Nanobody edits against the transcriptional repressor GlcR

The target was the HTH-type transcriptional repressor GlcR.

Target sequence: MLKAERHKYILGKLKEDSRVITTDLAMHLDLSEDTIRRDLNELNGKKFLKKVYGGGIQITDNHPTIFDFIITSEDEKIKIATKALPLLHDGQVIIMSGGSTNLVFAKLIPPSLRATIYTYSLRIAMQLSQHPNIDIIFIGGKMQKNAMVTIGMDVIKVVSKIKADICFIGASGINIQQGLTEIDYEVSIVKKAMMEASDKVVTMFACNKLNTKVPHVVCELSQLSTIVTDLNPKDPRLDEYWKSGVSIL

Starting nanobody, numbered sequentially along the chain: QVQLQESGGGLVAAGGSLRLSCAASGNISRFLGMGWYRQAPGKERELVASITIDGYAHYADSVKGRFTISRDNAKNTVYLAMASLKPEDTAVYYCAAAKELISYVLWDKPDKYDYWGQGTQVTVSS

The two are predicted to dock like this:
């Protein structure tokens, strides 16, 4: 594959996903990580992307802090999402936040599930529109383009009237002292409303989010029902989280 | 380039069992999905089973409970254990692999798979 073809592929994926991961690119292109790293260095030097640890991100004026430079491979998200599938039952009313782990989760939902799913995420709504037995309700409002989610009072008003059995909420960071945190203020407000509207609160994240924090607190650990990670539930890194009384998968 | 090679096909009596394997070779990448399709004479190619890199498996209704798909990620190999075989299971069985995660509702779609094997014949005698 010519270098120009690789760079076109990388920039195309960046446009679609707002980020690229070195290990995923190496896998999809059948190339070494060193080759991909050199490609990302060259593209970063030409200002076509911003190189970060583990990959590259789209250049924006409002791009988040150093925490957003820690990105997670698709393998880890598949593992996390697979663990969460047994939490789904026919007849549930569900709220799903955005995020790439929730998108993978949506892709793995079996066609036989009969449920109502509310979401403010455009990507989740598009994915679930293909599902034959899910009644999908997309909550409209002002678009926050970086995450492709709706935000603001219109979203909060709808979410606040939902009586959900369970919600699936992504995290920008999680730690013992502050709990679940979110990088974007307006998204954090919607996530608080989701949590309050739901009987059970599930958060799904890769282990690189453990013991990290970003500015906006969504909830304390005691308000979570279940944490789903790529770690074994008996991993010592989870010991302090178990003490909060949350179930861990 | 990446090549998929099926093995384990053959002739078996009805009620019998057979185990197919499919090994990937060449410039090996990780496959987020692997699976088996089959095509009987005069019929369209149909999904038999598919499995994610984490081992989450899906089955066609016609084989559920009789067939088991598994994979060995270290060897880039997928297996299909077929039990209680019926004459209706007679077909050419094709291995397929995908670099990207295929949505469950779409993985019966052959165009979502990046690589295909040459096929192996399974014949179930009455």
């Amino acid at each position: 594959m010519l270098k120009a073809e690789r760079h076109k592929y990388i920039l195309g994926k960046l446009k679609e996903d707002s980020r690229v991961i070195t290990t995923d690119l190496a896998m999809h292109l059948d190339l070494s990580e060193d080759t991909i790293r050199r490609d990302l260095n060259e593209l970063n030097g030409k200002k076509f992307l911003k190189k970060v640890y583990g990959g590259g991100i789209q250049i924006t004026d409002n791009h988040p802090t150093i925490f957003d430079f820690i990105i997670t491979s698709e393998d880890e998200k598949i593992k996390i999402a697979t663990k969460a599938l047994p939490l789904l039952h026919d007849g549930q009313v569900i709220i799903m936040s955005g995020g790439s782990t929730n998108l993978v989760f949506a892709k793995l939902i079996p066609p036989s599930l009969r449920a109502t799913i509310y979401t403010y995420s455009l990507r989740i709504a598009m994915q679930l529109s293909q599902h034959p037995n899910i009644d999908i309700i997309f909550i409209g409002g002002k678009m926050q383009k970086n995450a492709m989610v709706t935000i603001g009072m219109d979203v909060i008003k709808v979410v606040s009237k939902i009586k959900a059995d369970i919600c699936f909420i992504g995290a920008s960071g999680i730690n013992i002292q502050q709990g679940l945190t979110e990088i974007d203020y307006e998204v954090s407000i919607v996530k608080k409303a989701m949590m309050e509207a739901s009987d059970k609160v599930v958060t799904m994240f890769a282990c690189n989010k453990l013991n990290t924090k970003v500015p906006h607190v969504v909830c304390e650990l005691s308000q979570l029902s279940t944490i789903v990670t790529d770690l074994n539930p008996k991993d010592p890194r989870l010991d302090e989280y178990w003490k909060s009384g949350v179930s861990i998968l | 380039q990446v090549q998929l090679q099926e093995s384990g096909g053959g002739l078996v009596a009805a009620g019998g069992s057979l185990r197919l394997s499919c090994a990937a070779s060449g410039n090996i990448s990780r496959f987020l999905g692997m699976g088996w399709y089959r095509q009987a004479p005069g019929k369209e190619r149909e999904l038999v089973a598919s499995i994610t890199i984490d081992g989450y498996a899906h089955y066609a209704d016609s084989v559920k409970g009789r067939f088991t798909i598994s994979r060995d990620n270290a060897k880039n190999t997928v297996y299909l254990a077929m039990a209680s075989l019926k004459p209706e299971d007679t077909a050419v069985y094709y291995c397929a692999a995908a670099k990207e995660l295929i949505s469950y509702v779409l993985w019966d779609k052959p165009d979502k798979y990046d690589y295909w094997g040459q096929g192996t014949q399974v014949t179930v005698s009455s």

All structures were computed, so every effect on binding is a prediction rather than a measurement.

The first trial combined the nanobody edits D54->R and Y104->D, which were predicted to weaken binding. In CDR2, D54 had rested against target I78 and K79. In CDR3, Y104 had packed on target L108, P110 and P111 and formed a backbone hydrogen bond with K107. The variant had no reliable pose. Arginine beside a lysine and aspartate on a nonpolar patch were both plausible liabilities.

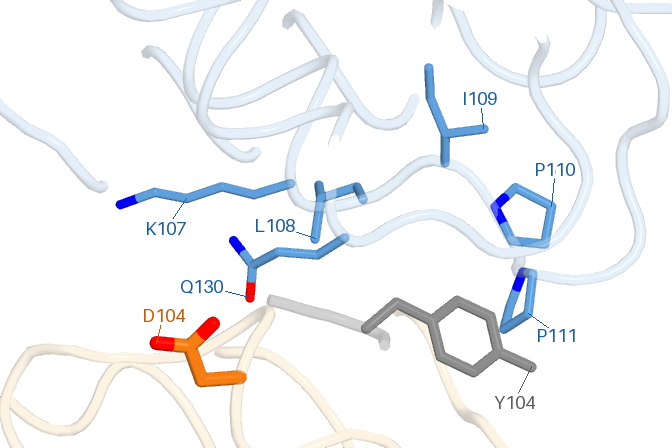
Y104->D overlaid on the earlier pose near target K107, L108, P110 and P111, with the old side chain gray, the new one orange and target residues blue. Each close-up shows one of several predicted models, with close polar atoms joined by dashes; the text goes by what most predictions agree on, which may be fewer bonds.

Trial 2, L101->A with Y104->G, was also predicted to weaken binding. L101 in CDR3 had filled a largely hydrophobic site formed by target I78, V104, K107 and L108. No dependable pose emerged, possibly because both edits removed nonpolar surface from the loop.

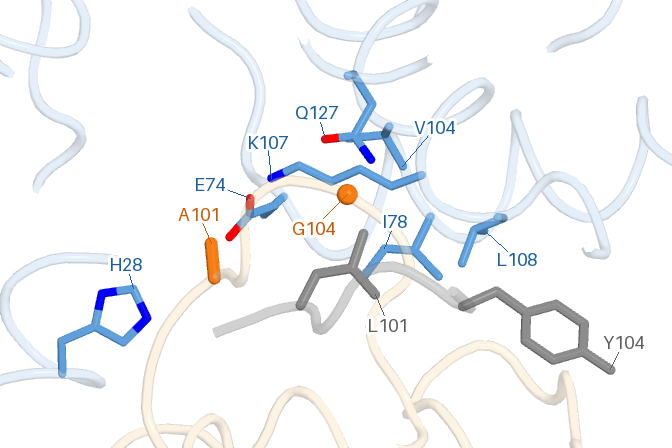
Y104->G and L101->A overlaid on the earlier pose near target I78, V104, K107 and L108.

Weaker binding was predicted for I28->H with L101->V in trial 3. I28 in CDR1 had made no consistent target contact, and the variant's placement was uncertain. Valine may have been too short for the site that leucine filled, although an effect of the histidine could not be excluded.

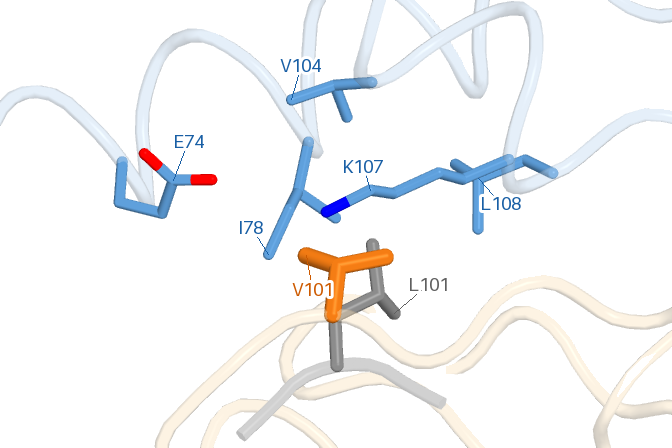
L101->V beside target E74, I78, V104, K107 and L108.

Trial 4 tested K99->Y alone, and it was predicted to weaken binding. This CDR3 lysine had lain against target H28 and hydrogen-bonded to its backbone. The variant could not be placed with confidence, suggesting that a rigid aromatic ring was a poor substitute for a flexible chain ending in a hydrogen-bond donor.

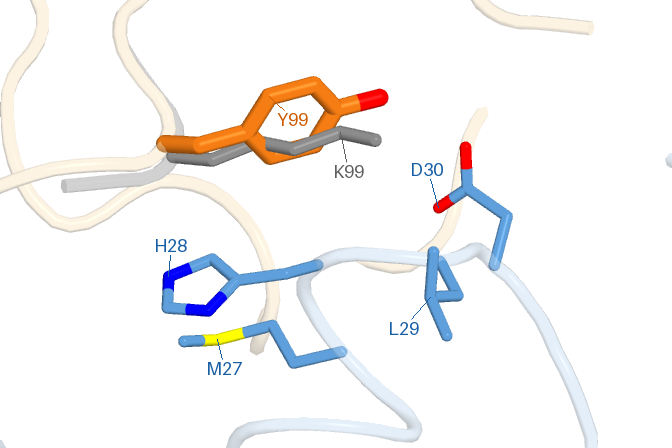
K99->Y overlaid on the earlier pose near target M27, H28, L29 and D30.

In trial 5, L101->I and V105->H together were predicted to weaken binding. V105 in CDR3 had packed on target P111, Q130 and H131. Isoleucine kept the size of leucine but branched closer to the backbone, while histidine added bulk and polarity. With no trustworthy pose, neither edit could be singled out.

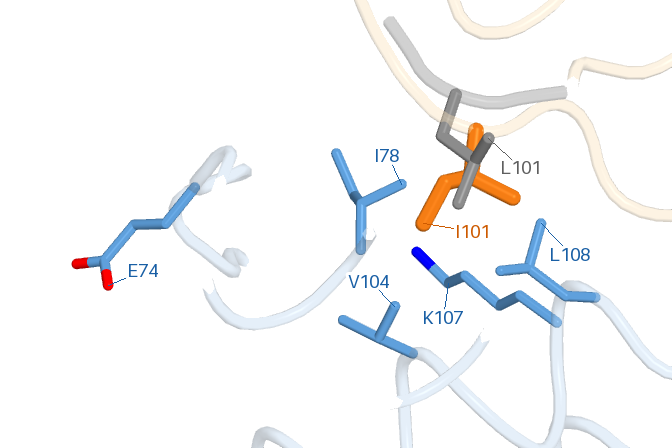
L101->I beside target E74, I78, V104, K107 and L108.

Trial 6 paired S29->F with Y104->V, and binding was predicted to weaken. The phenylalanine removed the CDR1 hydroxyl that had hydrogen-bonded to target D30, and the valine shortened the side chain facing target L108, P110 and P111. The pose was again unreliable, and the starting design remained the current lead.

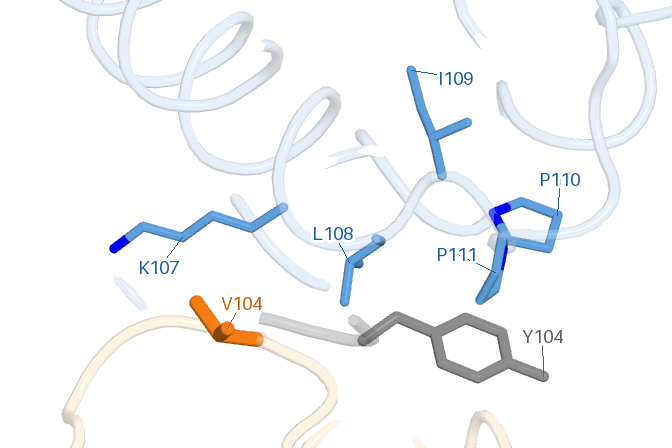
Y104->V overlaid on the earlier pose near target K107, L108, P110 and P111.

Y104->V on its own, in trial 7, was predicted to strengthen binding greatly and became the current lead. The valine kept the backbone hydrogen bond with target K107 and the packing on L108 and P111, giving up only P110. Nanobody Y56 in CDR2 also gained a hydrogen bond to the backbone of target L108. A compact hydrophobic residue, whose branching favors an extended backbone, may have let both loops seat more closely. The comparison implicated S29->F in the outcome of trial 6.

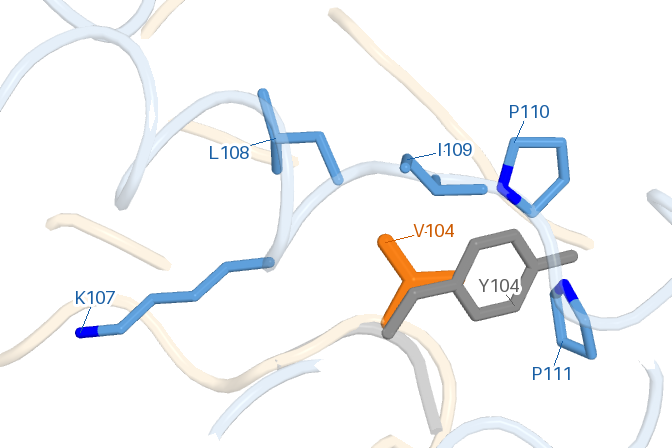
Y104->V beside target K107, L108, I109, P110 and P111.

Trial 8 introduced K99->Q and E100->L, which were predicted to weaken binding substantially. In the current lead, both nanobody residues had packed on target H28, with K99 also hydrogen-bonding to it and E100 forming a salt bridge with target K13. The variant lacked a credible pose. Removing both charges probably disrupted this polar patch, although the share of each edit was unknown.

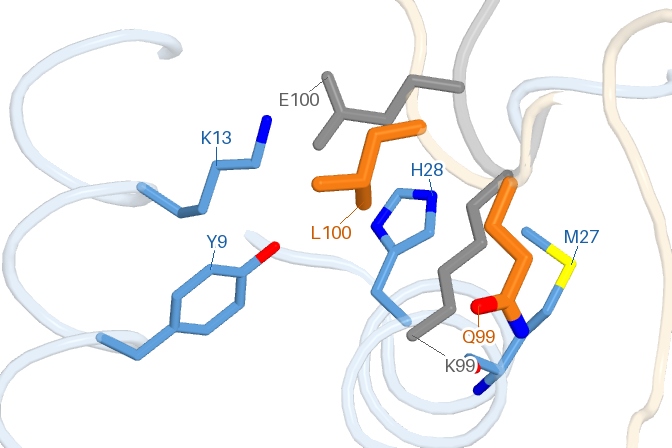
E100->L and K99->Q overlaid on the earlier pose near target Y9, K13, M27 and H28.

A large weakening of binding was predicted in trial 9, for T52->I with D54->T. Before the edits, T52 had grazed target I78 and L108, and D54 had packed on K79. Afterward, I52 only brushed L108, and T54 made marginal contact with I78, T82 and L108. Nanobody L106 gained packing on target Q130, but nanobody R30 lost its salt bridge with D24 and its packing on M27, and Y56 came away from T82. The new CDR2 side chains thus appeared to gain little while other contacts loosened.

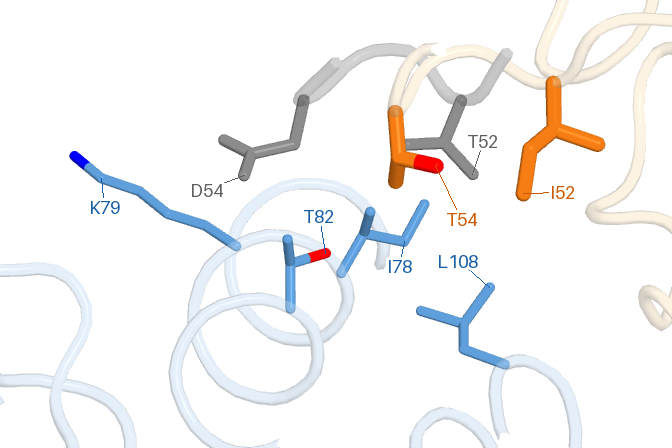
D54->T and T52->I beside target I78, K79, T82 and L108.

In trial 10, G33->L with S103->P was predicted to strengthen binding, and both edits entered the current lead. Position 33 in CDR1 had no stable target contact before or after. S103 in CDR3 had packed on target K107 and hydrogen-bonded to its backbone and to Q127, whereas proline simply packed on both residues. Nanobody L101 also lost contact with target V104. The contacts alone did not explain the gain. Proline may have stiffened CDR3, or leucine may have supported the loops from within.

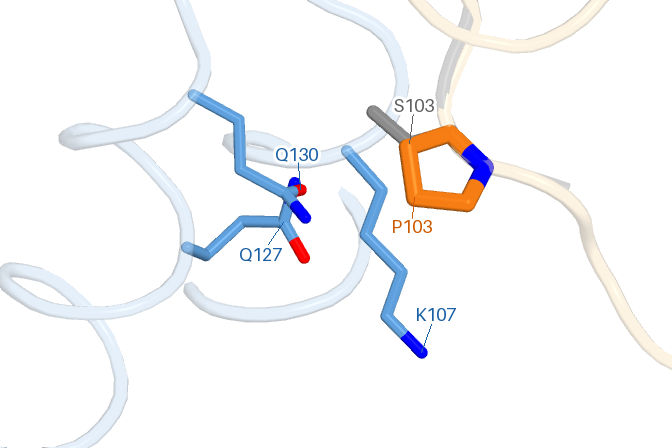
S103->P beside target K107, Q127 and Q130.

Trial 11 combined S29->R and I53->A and was predicted to weaken binding. In the current lead, S29 had packed on target M27, but the arginine found no lasting partner. I53 in CDR2 had packed on target I78, whereas alanine only skimmed D75. Loss of hydrophobic cover over I78 was a plausible cause, though not separable from the CDR1 edit.

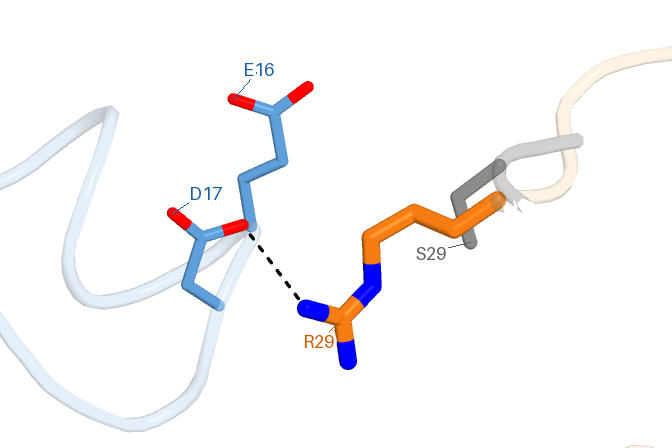
S29->R near target E16 and D17, with the old binder overlaid on the new pose.

Binding was also predicted to weaken with D54->Y and V105->S in trial 12. The tyrosine extended the contact at position 54 from target K79 to D75 and I78 as well. The serine, however, retained only faint contact with target P111 and Q130, where valine had packed on both and on H131. The loss of nonpolar packing may have outweighed anything the ring added.

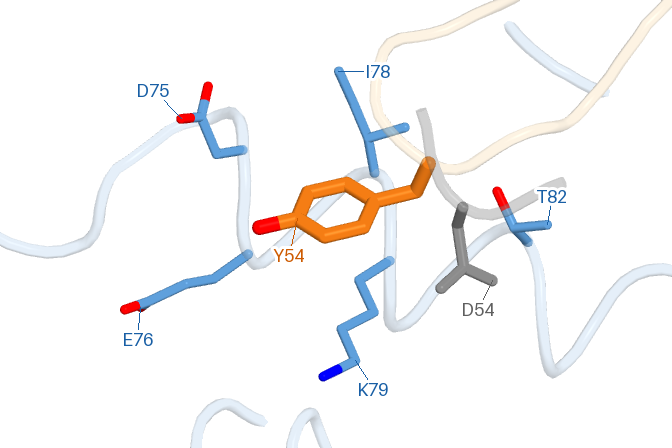
D54->Y beside target D75, E76, I78, K79 and T82.

The single edit R30->G in trial 13 was predicted to weaken binding sharply. This CDR1 arginine had packed on target M27 and D75 and formed a salt bridge with D75. Glycine kept none of these contacts, and nanobody I53 also lost its packing on target I78. The arginine therefore appeared to anchor CDR1 and help hold CDR2 against the target helix.

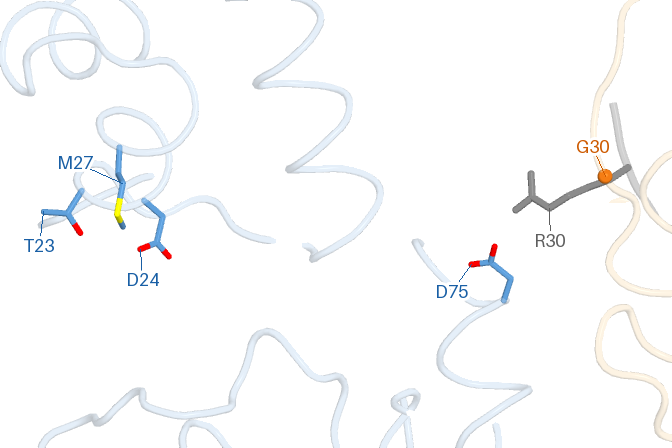
R30->G near target T23, D24, M27 and D75.

Trial 14 applied T52->I and D54->T again, now alongside L33 and P103, and the pair was predicted to strengthen binding. It was carried into the current lead. I52 packed on target L108, which threonine had only grazed. T54 packed on target I78, K79 and T82 and hydrogen-bonded to T82, whereas aspartate had packed only on K79. Threonine's methyl and hydroxyl groups seemed suited to this partly polar helix face.

Elsewhere, nanobody I53 gained packing on target D75 and L101 regained target V104, while Y56 and L101 stopped packing on L108. Nanobody E100 also came close to the like-charged target E74. The reversal from trial 9 suggested that these CDR2 edits depended on L33, P103 or both to seat well.

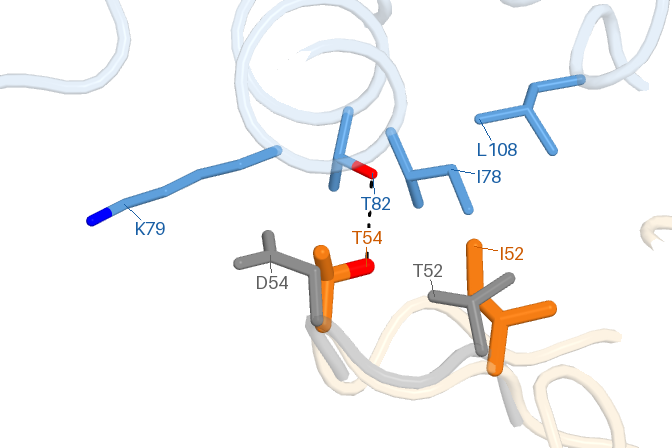
D54->T and T52->I beside target I78, K79, T82 and L108.

In trial 15, V105->L was predicted to leave binding essentially unchanged and was not kept. Leucine retained target P111 and H131 and exchanged Q130 for P132. Nanobody E100 moved away from target E74, but L101 lost its packing on K107. These changes may have offset one another, with either aliphatic side chain fitting the site.

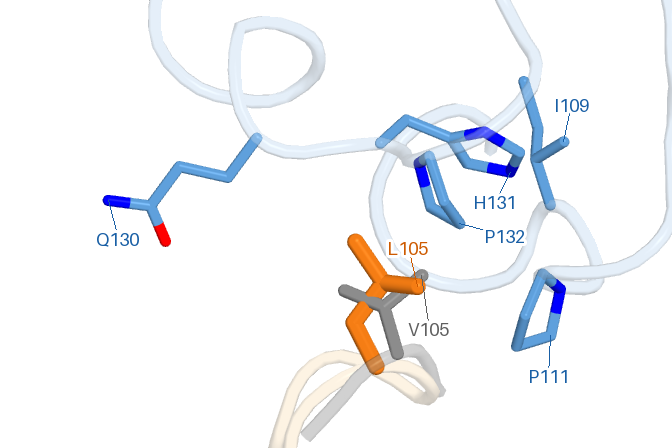
V105->L beside target I109, P111, Q130, H131 and P132.

Trial 16, N27->G with I28->L, made little difference to predicted binding, and the current lead stood. Neither CDR1 residue had held a consistent target contact. Glycine added none, and leucine only brushed target M27 and D30, consistent with a peripheral role for both positions.

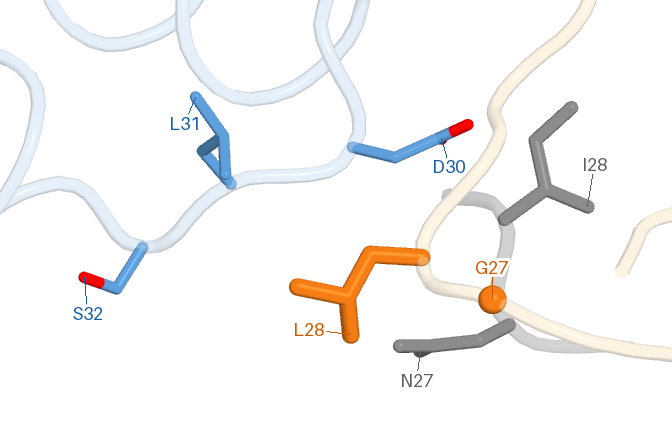
I28->L and N27->G near target D30, L31 and S32.

Predicted binding was about the same after E100->D in trial 17, and the edit was not retained. The shorter side chain no longer sat close to target E74 and made only light contact with K13 and H28. Easing the apparent charge repulsion brought no clear benefit, perhaps because it had been weak.

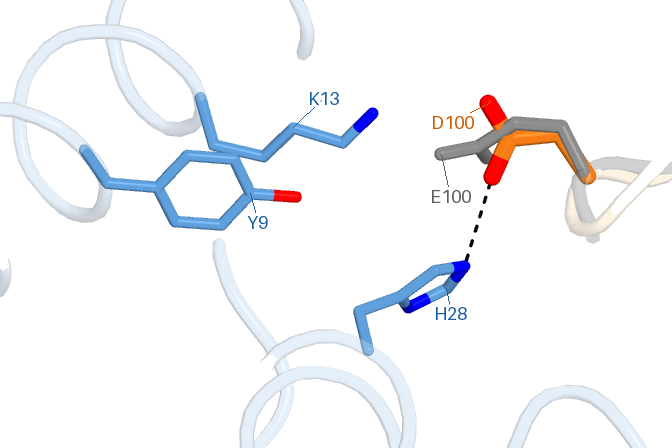
E100->D near target Y9, K13 and H28.

The best design overall came from trial 14 and carried G33->L, T52->I, D54->T, S103->P and Y104->V. It had a confidently modeled interface and was predicted to bind much more strongly than the starting nanobody.

Final sequence: QVQLQESGGGLVAAGGSLRLSCAASGNISRFLLMGWYRQAPGKERELVASIIITGYAHYADSVKGRFTISRDNAKNTVYLAMASLKPEDTAVYYCAAAKELIPVVLWDKPDKYDYWGQGTQVTVSS

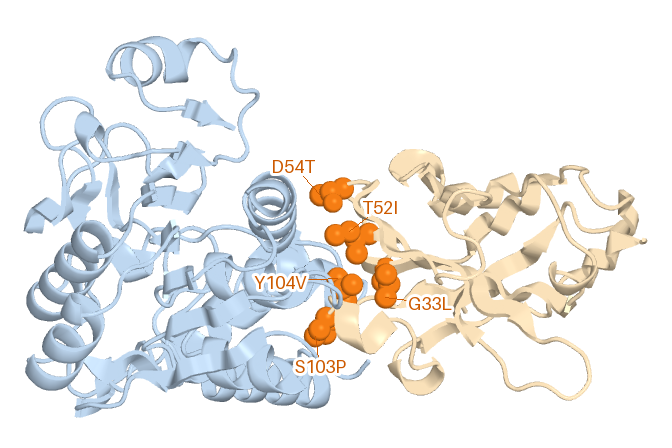
The final complex, with the target pale blue, the nanobody pale orange and side chains that differ from the start shown as orange spheres.

Overall, the predictions favored hydrophobic cover of target I78, V104, L108 and P111, supported by a few polar anchors. In CDR3, this meant leucine at nanobody position 101, valine at 104 with its backbone bonded to target K107, and valine or leucine at 105. Proline at 103, lying on target K107 and Q127, was favored together with leucine at 33. With that pair present, CDR2 did best with isoleucine at 52 and 53 and threonine at 54, bonded to target T82. The other polar anchors were nanobody R30, paired with target D75, and Y56, bonded to the backbone of target L108.

The predictions argued against removing nanobody R30, placing tyrosine at 99 or phenylalanine at 29, and neutralizing 99 and 100 together. Shortening 53 or 101, isoleucine at 101, arginine or tyrosine at 54, glycine or aspartate at 104 and polar residues at 105 were also disfavored, though only as parts of paired edits. Positions 27 and 28 tolerated glycine and leucine, and 100 accepted either acidic residue.